The target, a DUF4298 domain-containing protein from Ornithobacterium rhinotracheale, had the sequence: MKEISLKEAEKRMEACEEDLKVLQDFNQAMDRIAKNIALLDEYYGNQYLKDVQNPANKDVYSAVLSEDGIWNLLAEIHWEKIDILKKIVKDLR

The starting design, a 77-residue minibinder, had the sequence: MSSSSLSNLSREEKERLFRINAAIIRNSNEKLIELRERVLGPLGGEFEAKAKRQAREVRERARQEVEDVYEILFGPD

Backbone model:
């Protein structure tokens, strides 16, 4: 491994200090994201079917009432979280 | 065992991490499947068949994701 200058080491430290802030912001956002997912999951699992079959909603045009809208979004979020998990495992191995 | 901070996991530690992460992936995938089946299953017919097909697709992708974790932990990189 090639030795680096103190100046180069300082640049690397500064970059990681900025990256720490990004990680802290993400960590804080994860709580909000988890809460939002849980709320949508609860609606989809417990109320969606009643709403889509309710005659009062027959003329309502909403992505929420679509056949795949909510589940596709929840599935996309699920796979994104697994991709993040794999990146963390790779970084910590 | 003496190594750099980036490569100091023993084989035993890697095996434990693999089993933990594989269990997490598989459990999370089953929850996604259960949610879809709970909503589409009661509708029967083509909706129930769709949910069963999607369950197979989710399980197949989960198998691939678990294999990815194994390769991350034990692969040549």
């Amino acid at each position: 491994m090639k030795e680096i200058s103190l100046k180069e080491a300082e640049k690397r430290m500064e970059a990681c200090e900025e990256d720490l802030k990004v990680l802290q912001d993400f960590n804080q956002a994860m709580d909000r994201i988890a809460k939002n997912i849980a709320l949508l999951d609860e609606y989809y699992g417990n109320q969606y079917l009643k709403d889509v079959q309710n005659p009062a909603n027959k003329d309502v045009y909403s992505a929420v009432l679509s056949e795949d809208g909510i589940w596709n979004l929840l599935a996309e979020i699920h796979w994104e979280k697994i991709d993040i998990l794999k990146k963390i495992v790779k970084d910590l191995r | 065992m003496s190594s750099s901070s980036l490569s100091n996991l023993s084989r035993e530690e890697k095996e434990r991490l693999f089993r933990i992460n594989a269990a997490i992936i598989r459990n999370s995938n089953e929850k996604l499947i259960e949610l879809r089946e709970r909503v589409l299953g009661p509708l029967g017919g083509e909706f129930e068949a769709k949910a069963k097909r999607q369950a197979r697709e989710v399980r197949e992708r989960a198998r691939q994701e678990v294999e990815d974790v194994y390769e991350i932990l034990f692969g040549p990189d």

The site was largely helical. At its centre, the target's Trp71, Ala75, His78, Trp79 and Ile82 offered an aromatic and aliphatic surface to two binder helices. On one flank lay the target's Tyr44, Tyr48 and an acidic loop bearing Glu67 and Asp68; on the other lay its Val89 and the basic Lys86, Lys90 and Arg93. Every structure and binding outcome described here was computed rather than measured.

## Step 1: Positions 9, 35 and 61

When the binder underwent leucine 9 to tyrosine, leucine 35 to phenylalanine and arginine 61 to lysine, its complex was predicted to form far less readily. The original residues had rested against the target's Arg93, its Asp41 and Tyr44, and its Trp79, respectively. The variant could not be placed reliably, so no single mutation could be blamed. The starting design remained the running best.

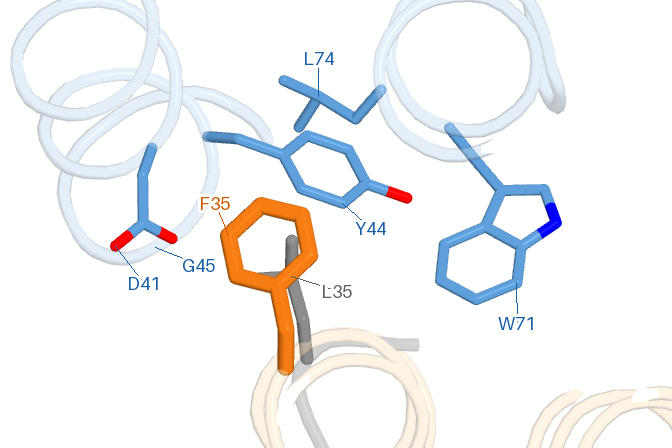
Leucine 35 to phenylalanine beside the target's Asp41 and Tyr44, with the old side chain gray, the new one orange and target residues blue. Each close-up shows one of several predicted models, with close polar atoms joined by dashes; only those that persist from model to model count as bonds in the text.

## Step 2: Positions 35, 65 and 72

The variant with leucine 35 to alanine, glutamate 65 to asparagine and isoleucine 72 to valine was a weaker predicted binder than the running best. Ala35 scarcely reached the target's Asp41 and Tyr44. Asn65 lost the target's Trp79 and traded a salt bridge with Lys86 for a hydrogen bond, while Val72 lost contact with that lysine. The shorter side chains probably cost more than was recovered by new contacts with the target's Arg93 and Leu49.

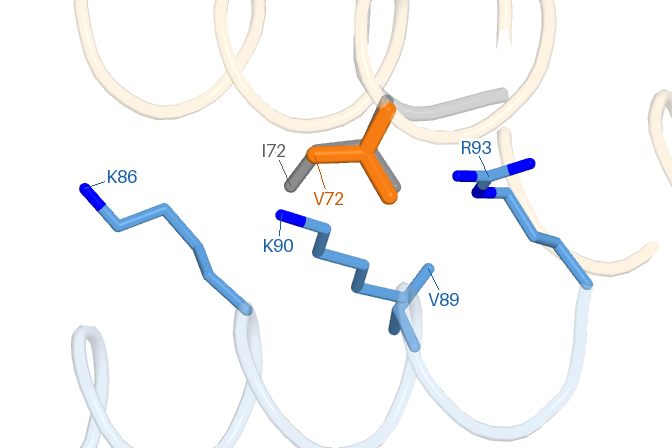
Isoleucine 72 to valine among the target's Lys86, Val89, Lys90 and Arg93.

## Step 3: Position 32

Mutating leucine 32 to asparagine greatly weakened predicted affinity. The leucine had nestled among the target's Trp71, Ala75 and His78, and no dependable arrangement emerged without it. A polar amide was presumably ill suited here, since burying it means shedding water with little in return.

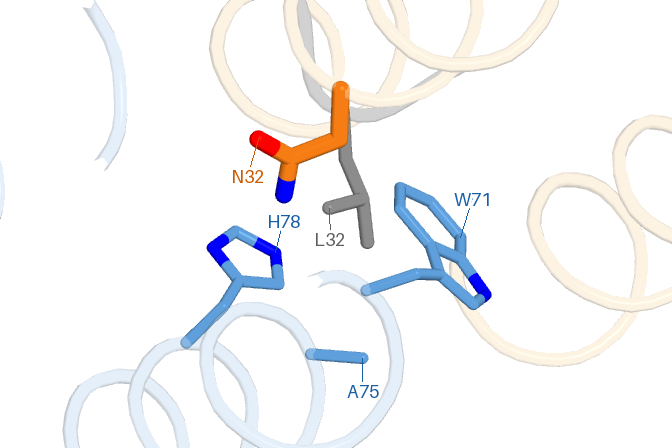
Leucine 32 to asparagine facing the target's Trp71, Ala75 and His78.

## Step 4: Position 36

With arginine 36 changed to valine, the complex was expected to form less readily. The arginine had made a salt bridge with the target's Asp68, hydrogen-bonded to its Tyr44 and Glu67 backbone, and lain against its Trp71. The new contacts were uncertain, but a short hydrocarbon could supply none of those polar bonds.

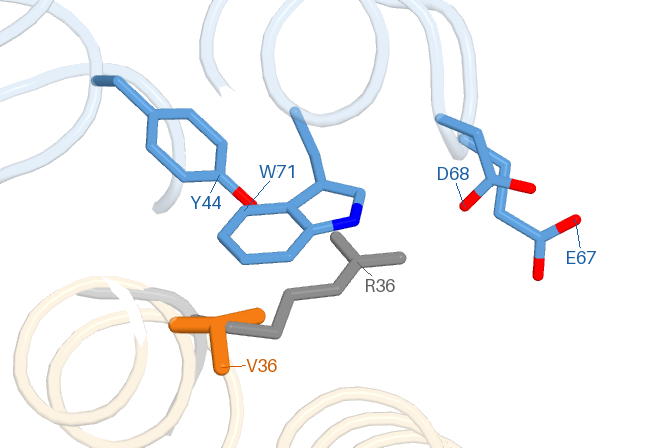
Arginine 36 to valine near the target's Tyr44, Glu67, Asp68 and Trp71.

## Step 5: Positions 29, 58 and 65

The variant combining asparagine 29 to glutamate, valine 58 to phenylalanine and glutamate 65 to histidine was modelled as a weaker binder than the running best. All three original residues had touched the target's Trp79; Asn29 had also bonded to its His78, and Glu65 to its Lys86. Disturbing the tryptophan's surroundings may have mattered, but the model was too uncertain to tell.

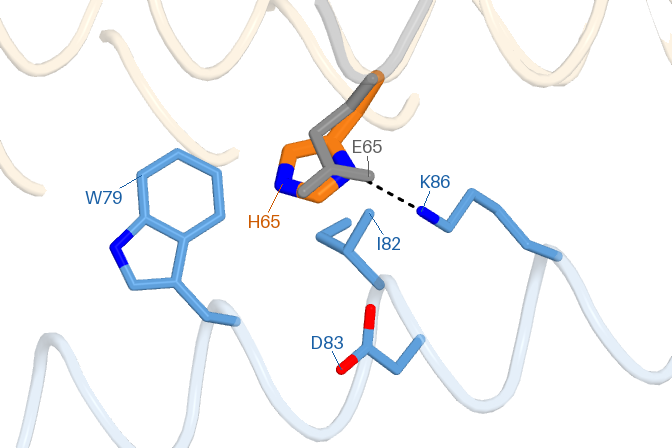
Glutamate 65 to histidine beside the target's Trp79, Ile82 and Lys86.

## Step 6: Position 7

Mutating serine 7 to lysine left predicted affinity about as it was. The serine, in a binder loop, had only grazed the target's Arg93, and the lysine likewise brushed its Asp91, Leu92 and Arg93. Such glancing contacts apparently counted for little, and the mutation was not kept.

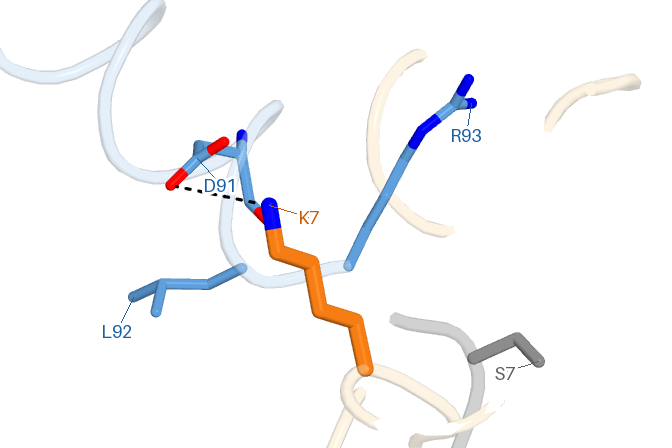
Serine 7 to lysine near the target's Asp91, Leu92 and Arg93, with the old binder laid onto the new pose.

## Step 7: Position 28

When the binder underwent serine 28 to threonine, its complex was predicted to form more readily. The contacts did not explain this: a hydrogen bond to the target's His78 dwindled to a light touch, and the binder's Asn29 came away from the target's Trp79. This variant became the running best.

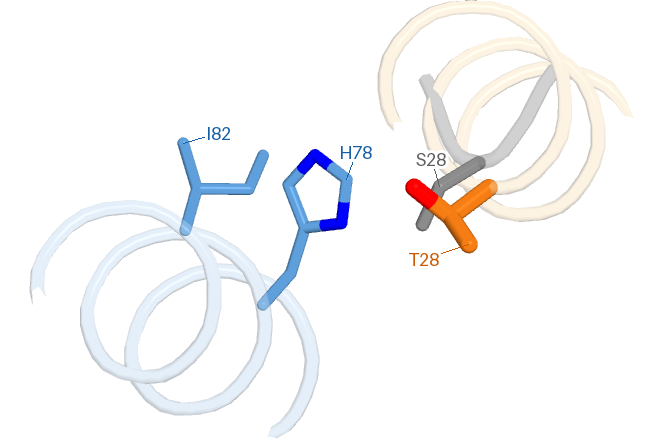
Serine 28 to threonine beside the target's His78 and Ile82.

## Step 8: Positions 32, 68 and 77

The variant with leucine 32 to tryptophan, aspartate 68 to tyrosine and aspartate 77 to tyrosine was a far weaker predicted binder than the running best. Leu32 had fitted among the target's Trp71, Leu74, Ala75 and His78, while the binder's two aspartates had paired with the target's Lys86 and Arg93. No trustworthy structure resulted; central crowding and lost salt bridges were both plausible causes.

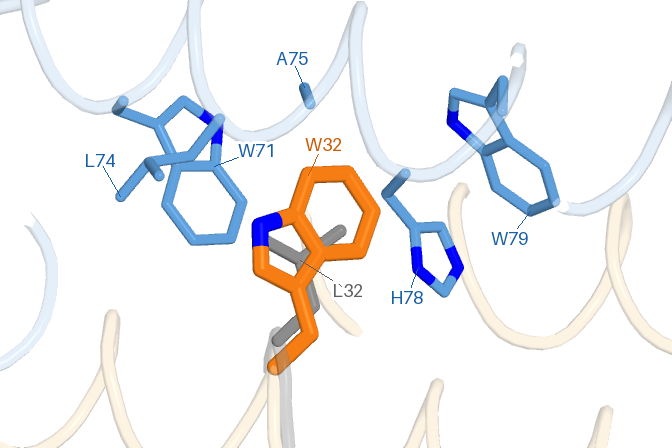
Leucine 32 to tryptophan among the target's Trp71, Leu74, Ala75 and His78.

## Step 9: Position 36

Mutating arginine 36 to tryptophan sharply weakened computed affinity, and the binder's placement became uncertain. Like valine, tryptophan lacked the charged, branching tip that had engaged the target's Tyr44, Glu67 and Asp68. Together the two replacements suggested that hydrophobic surface, small or large, could not stand in for that network.

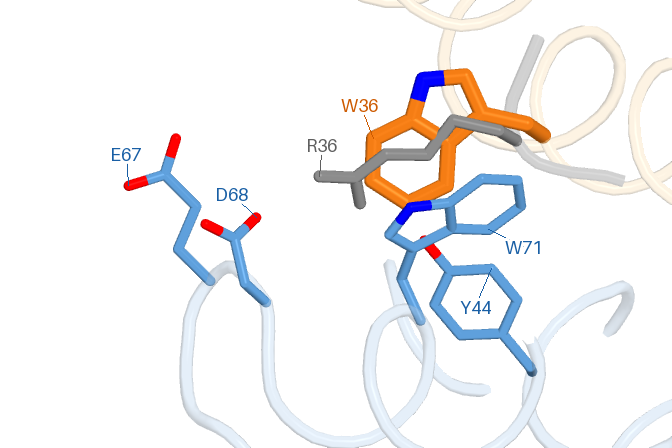
Arginine 36 to tryptophan near the target's Tyr44, Glu67, Asp68 and Trp71.

## Step 10: Positions 35 and 47

With leucine 35 changed to glutamine and phenylalanine 47 to proline, the complex was expected to form far less readily. Leu35 had leaned on the target's Asp41 and Tyr44, whereas Phe47 had hardly met its Glu67. The new contacts were unresolved. Proline, lacking a backbone amide hydrogen, may have disrupted the binder's second helix, although this step could not separate the mutations.

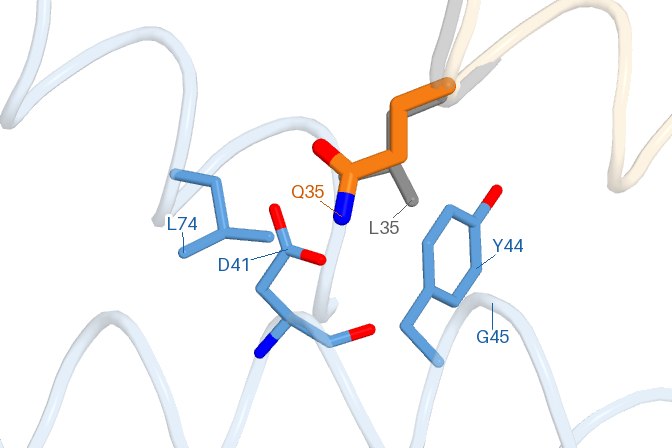
Leucine 35 to glutamine beside the target's Asp41 and Tyr44, with the variant laid onto the earlier design's pose.

## Step 11: Position 39

The valine 39 to leucine variant was modelled as a far weaker binder than the running best. The valine had sat against the target's Tyr44, Tyr48 and Leu49, and no convincing fit was found for its replacement. Both residues being hydrophobic, leucine's greater length and different branching were the likely difficulty.

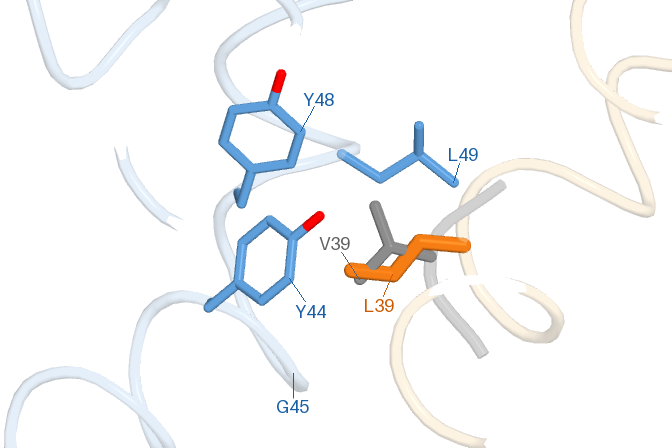
Valine 39 to leucine facing the target's Tyr44, Tyr48 and Leu49.

## Step 12: Positions 28 and 29

Mutating threonine 28 to methionine and asparagine 29 to glutamine weakened predicted affinity. Met28 reached across the target's His78 and Lys81, but Gln29 gave up the hydrogen bond to that histidine and found no lasting partner. The added packing seemingly did not make up for the lost bond, though neither mutation was tested alone.

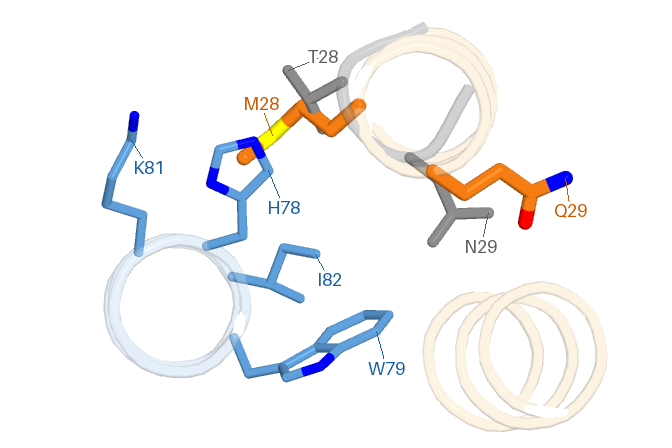
Threonine 28 to methionine and asparagine 29 to glutamine near the target's His78, Trp79 and Lys81.

## Step 13: Position 50

When the binder underwent lysine 50 to isoleucine, its complex was predicted to form far less readily. From the second helix, the lysine had made salt bridges with the target's Glu67 and Asp68; isoleucine held no stable contact. Hydrogen bonds from the binder's Asn29, Leu32 backbone and Arg36 also disappeared, suggesting that the charge pairing had helped seat the first helix too.

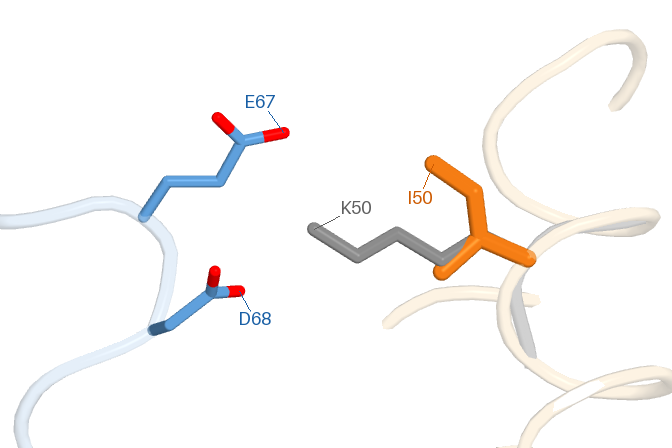
Lysine 50 to isoleucine opposite the target's Glu67 and Asp68.

## Step 14: Positions 58 and 61

The variant with valine 58 to tyrosine and arginine 61 to valine was a weaker computed binder than the running best. Both positions still met the target's Trp79, and Tyr58 kept its Trp71 contact while adding Ala75. However, the binder's Asn29 lost its bond to the target's His78, and the target's Trp71 lost a backbone hydrogen bond and some packing. The bulkier tyrosine may have nudged the helices away from the site.

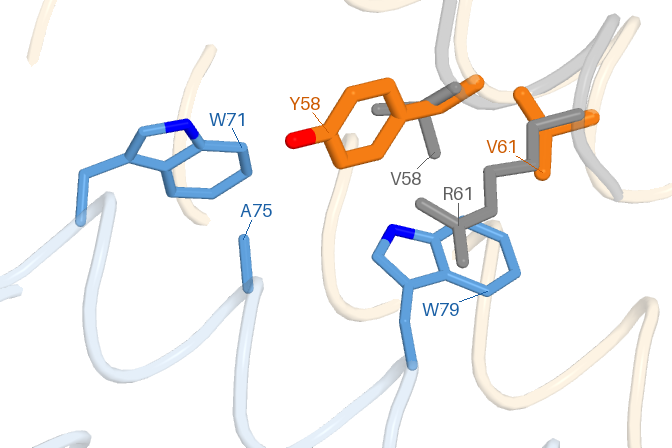
Valine 58 to tyrosine and arginine 61 to valine beside the target's Trp71, Ala75 and Trp79.

## Step 15: Positions 28, 32 and 61

Mutating threonine 28 to histidine, leucine 32 to tryptophan and arginine 61 to phenylalanine greatly weakened expected affinity. Rings replaced side chains that had faced the target's Trp71, His78 and Trp79, and the resulting geometry was unreliable. Tryptophan at position 32 was shared with step 8, making it a suspect without isolating it.

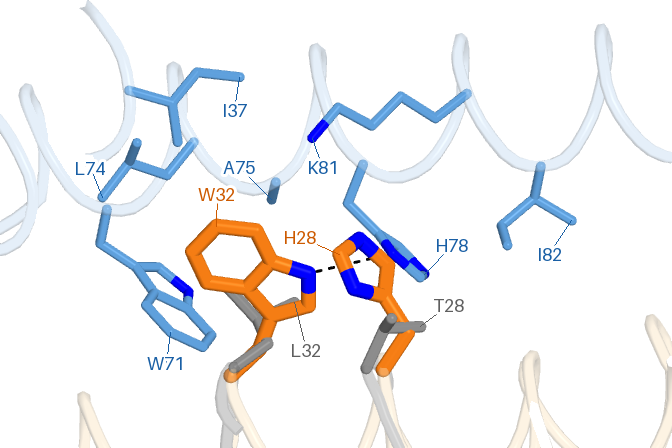
Leucine 32 to tryptophan and threonine 28 to histidine near the target's Trp71, Leu74, His78 and Lys81.

## Step 16: Positions 21 and 34

With asparagine 21 changed to serine and glutamate 34 to arginine, the complex was predicted to form more readily. Asn21 had pressed against the target's Leu85, whereas Ser21 only skimmed it and Val89. Position 34 had no persistent target contact before or after, and the binder's Leu32 lost its backbone hydrogen bond. The contacts therefore left the gain unexplained. Both mutations joined Thr28 in the running best.

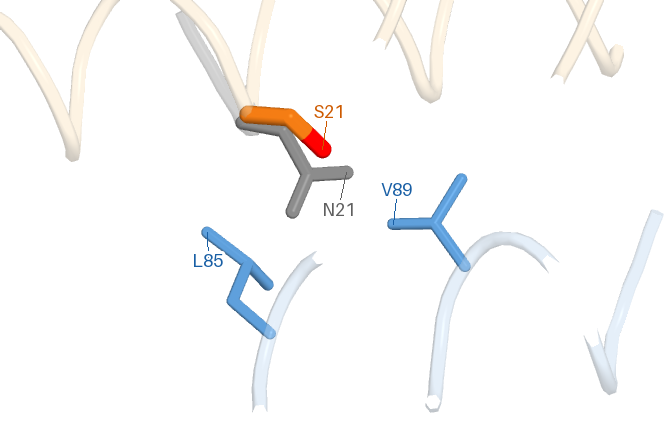
Asparagine 21 to serine beside the target's Leu85 and Val89.

## Step 17: Positions 9, 29 and 35

The variant with leucine 9 to glutamate, asparagine 29 to serine and leucine 35 to glutamine was a stronger predicted binder than the running best, and replaced it. Glu9 let go of the target's Leu92 and Arg93, while Ser29 preserved the bond to its His78. Gln35 stayed against the target's Tyr44 and added packing and hydrogen bonds with its Asp41, including the backbone. The binder's Leu32 also regained its backbone bond to the target's Trp71.

Glutamine plausibly suited this mixed patch, offering a carbon stem to the ring and an amide to the acid, although credit could not be assigned to it alone. Its acceptance here pointed to proline as the likelier problem in step 10.

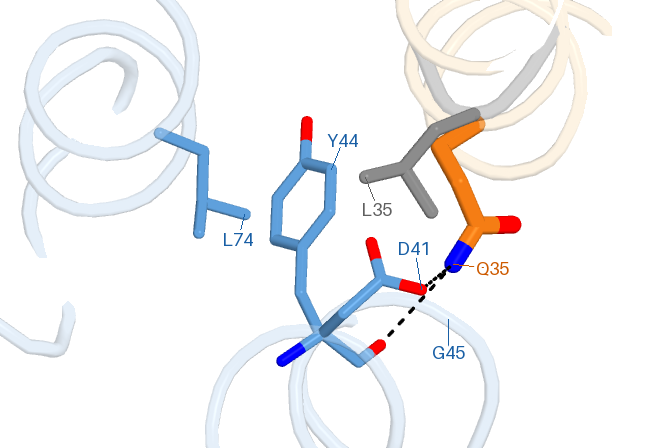
Leucine 35 to glutamine beside the target's Asp41, Tyr44, Gly45 and Leu74.

## Step 18: Positions 50, 58 and 69

Mutating lysine 50 to serine, valine 58 to methionine and valine 69 to tryptophan severely weakened modelled affinity. Ser50 forfeited the salt bridges to the target's Glu67 and Asp68. Met58 retained the target's Trp71 and Trp79, and Trp69 spread from its Lys86 onto Leu85 and Val89, but the binder's Leu32 ceased packing against the target's Trp71 and Leu74. In light of step 13, the missing lysine probably contributed.

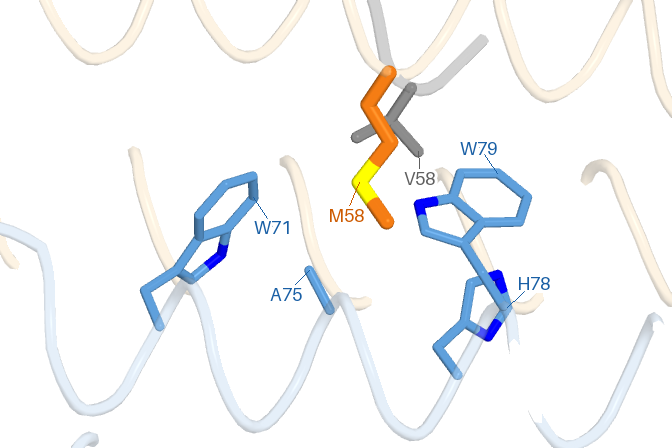
Valine 58 to methionine among the target's Trp71, Ala75, His78 and Trp79.

## The resulting design and what the site favored

The overall best design came from step 17 and had the sequence: MSSSSLSNESREEKERLFRISAAIIRNTSEKLIRQRERVLGPLGGEFEAKAKRQAREVRERARQEVEDVYEILFGPD

It was predicted to bind far better than the starting design, with a confidently modelled interface. Its new residues, Glu9, Ser21, Thr28, Ser29, Arg34 and Gln35, all lay in the first helix.

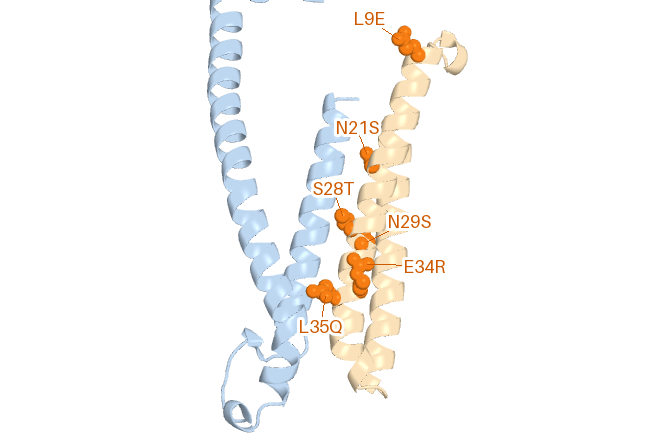
The whole final complex, with the target pale blue, the binder pale orange and side chains that differ from the start as orange spheres.

The predictions favored a compact hydrophobic centre flanked by complementary charges. In the centre, the binder's Leu32 fitted among the target's Trp71, Leu74, Ala75 and His78, supported by the binder's Ile25, Val58 and Arg61. On one flank, the target's acidic loop called for long, positive side chains, supplied by Arg36 and Lys50, and its two tyrosines suited the small, branched Val39. On the other, the binder's Glu65 and Asp68 paired with the target's Lys86, while its Ile72 and Leu73 covered the target's Val89.

The best-scoring combination also included a short hydrogen-bonding residue at binder position 29 for the target's His78, and glutamine at 35 for its Asp41 and Tyr44. Threonine at binder position 28, and serine at 21 together with arginine at 34, were favored for reasons the contacts did not reveal. The predictions disfavored removing the positive charge at 36 or 50, placing a polar amide at 32, and lengthening 39. Combinations containing tryptophan at 32, proline at 47, larger residues at 58 or an uncharged residue at 65 also fared poorly. Extra packing generally did not pay when it came at the expense of the central fit or the salt bridges on either side.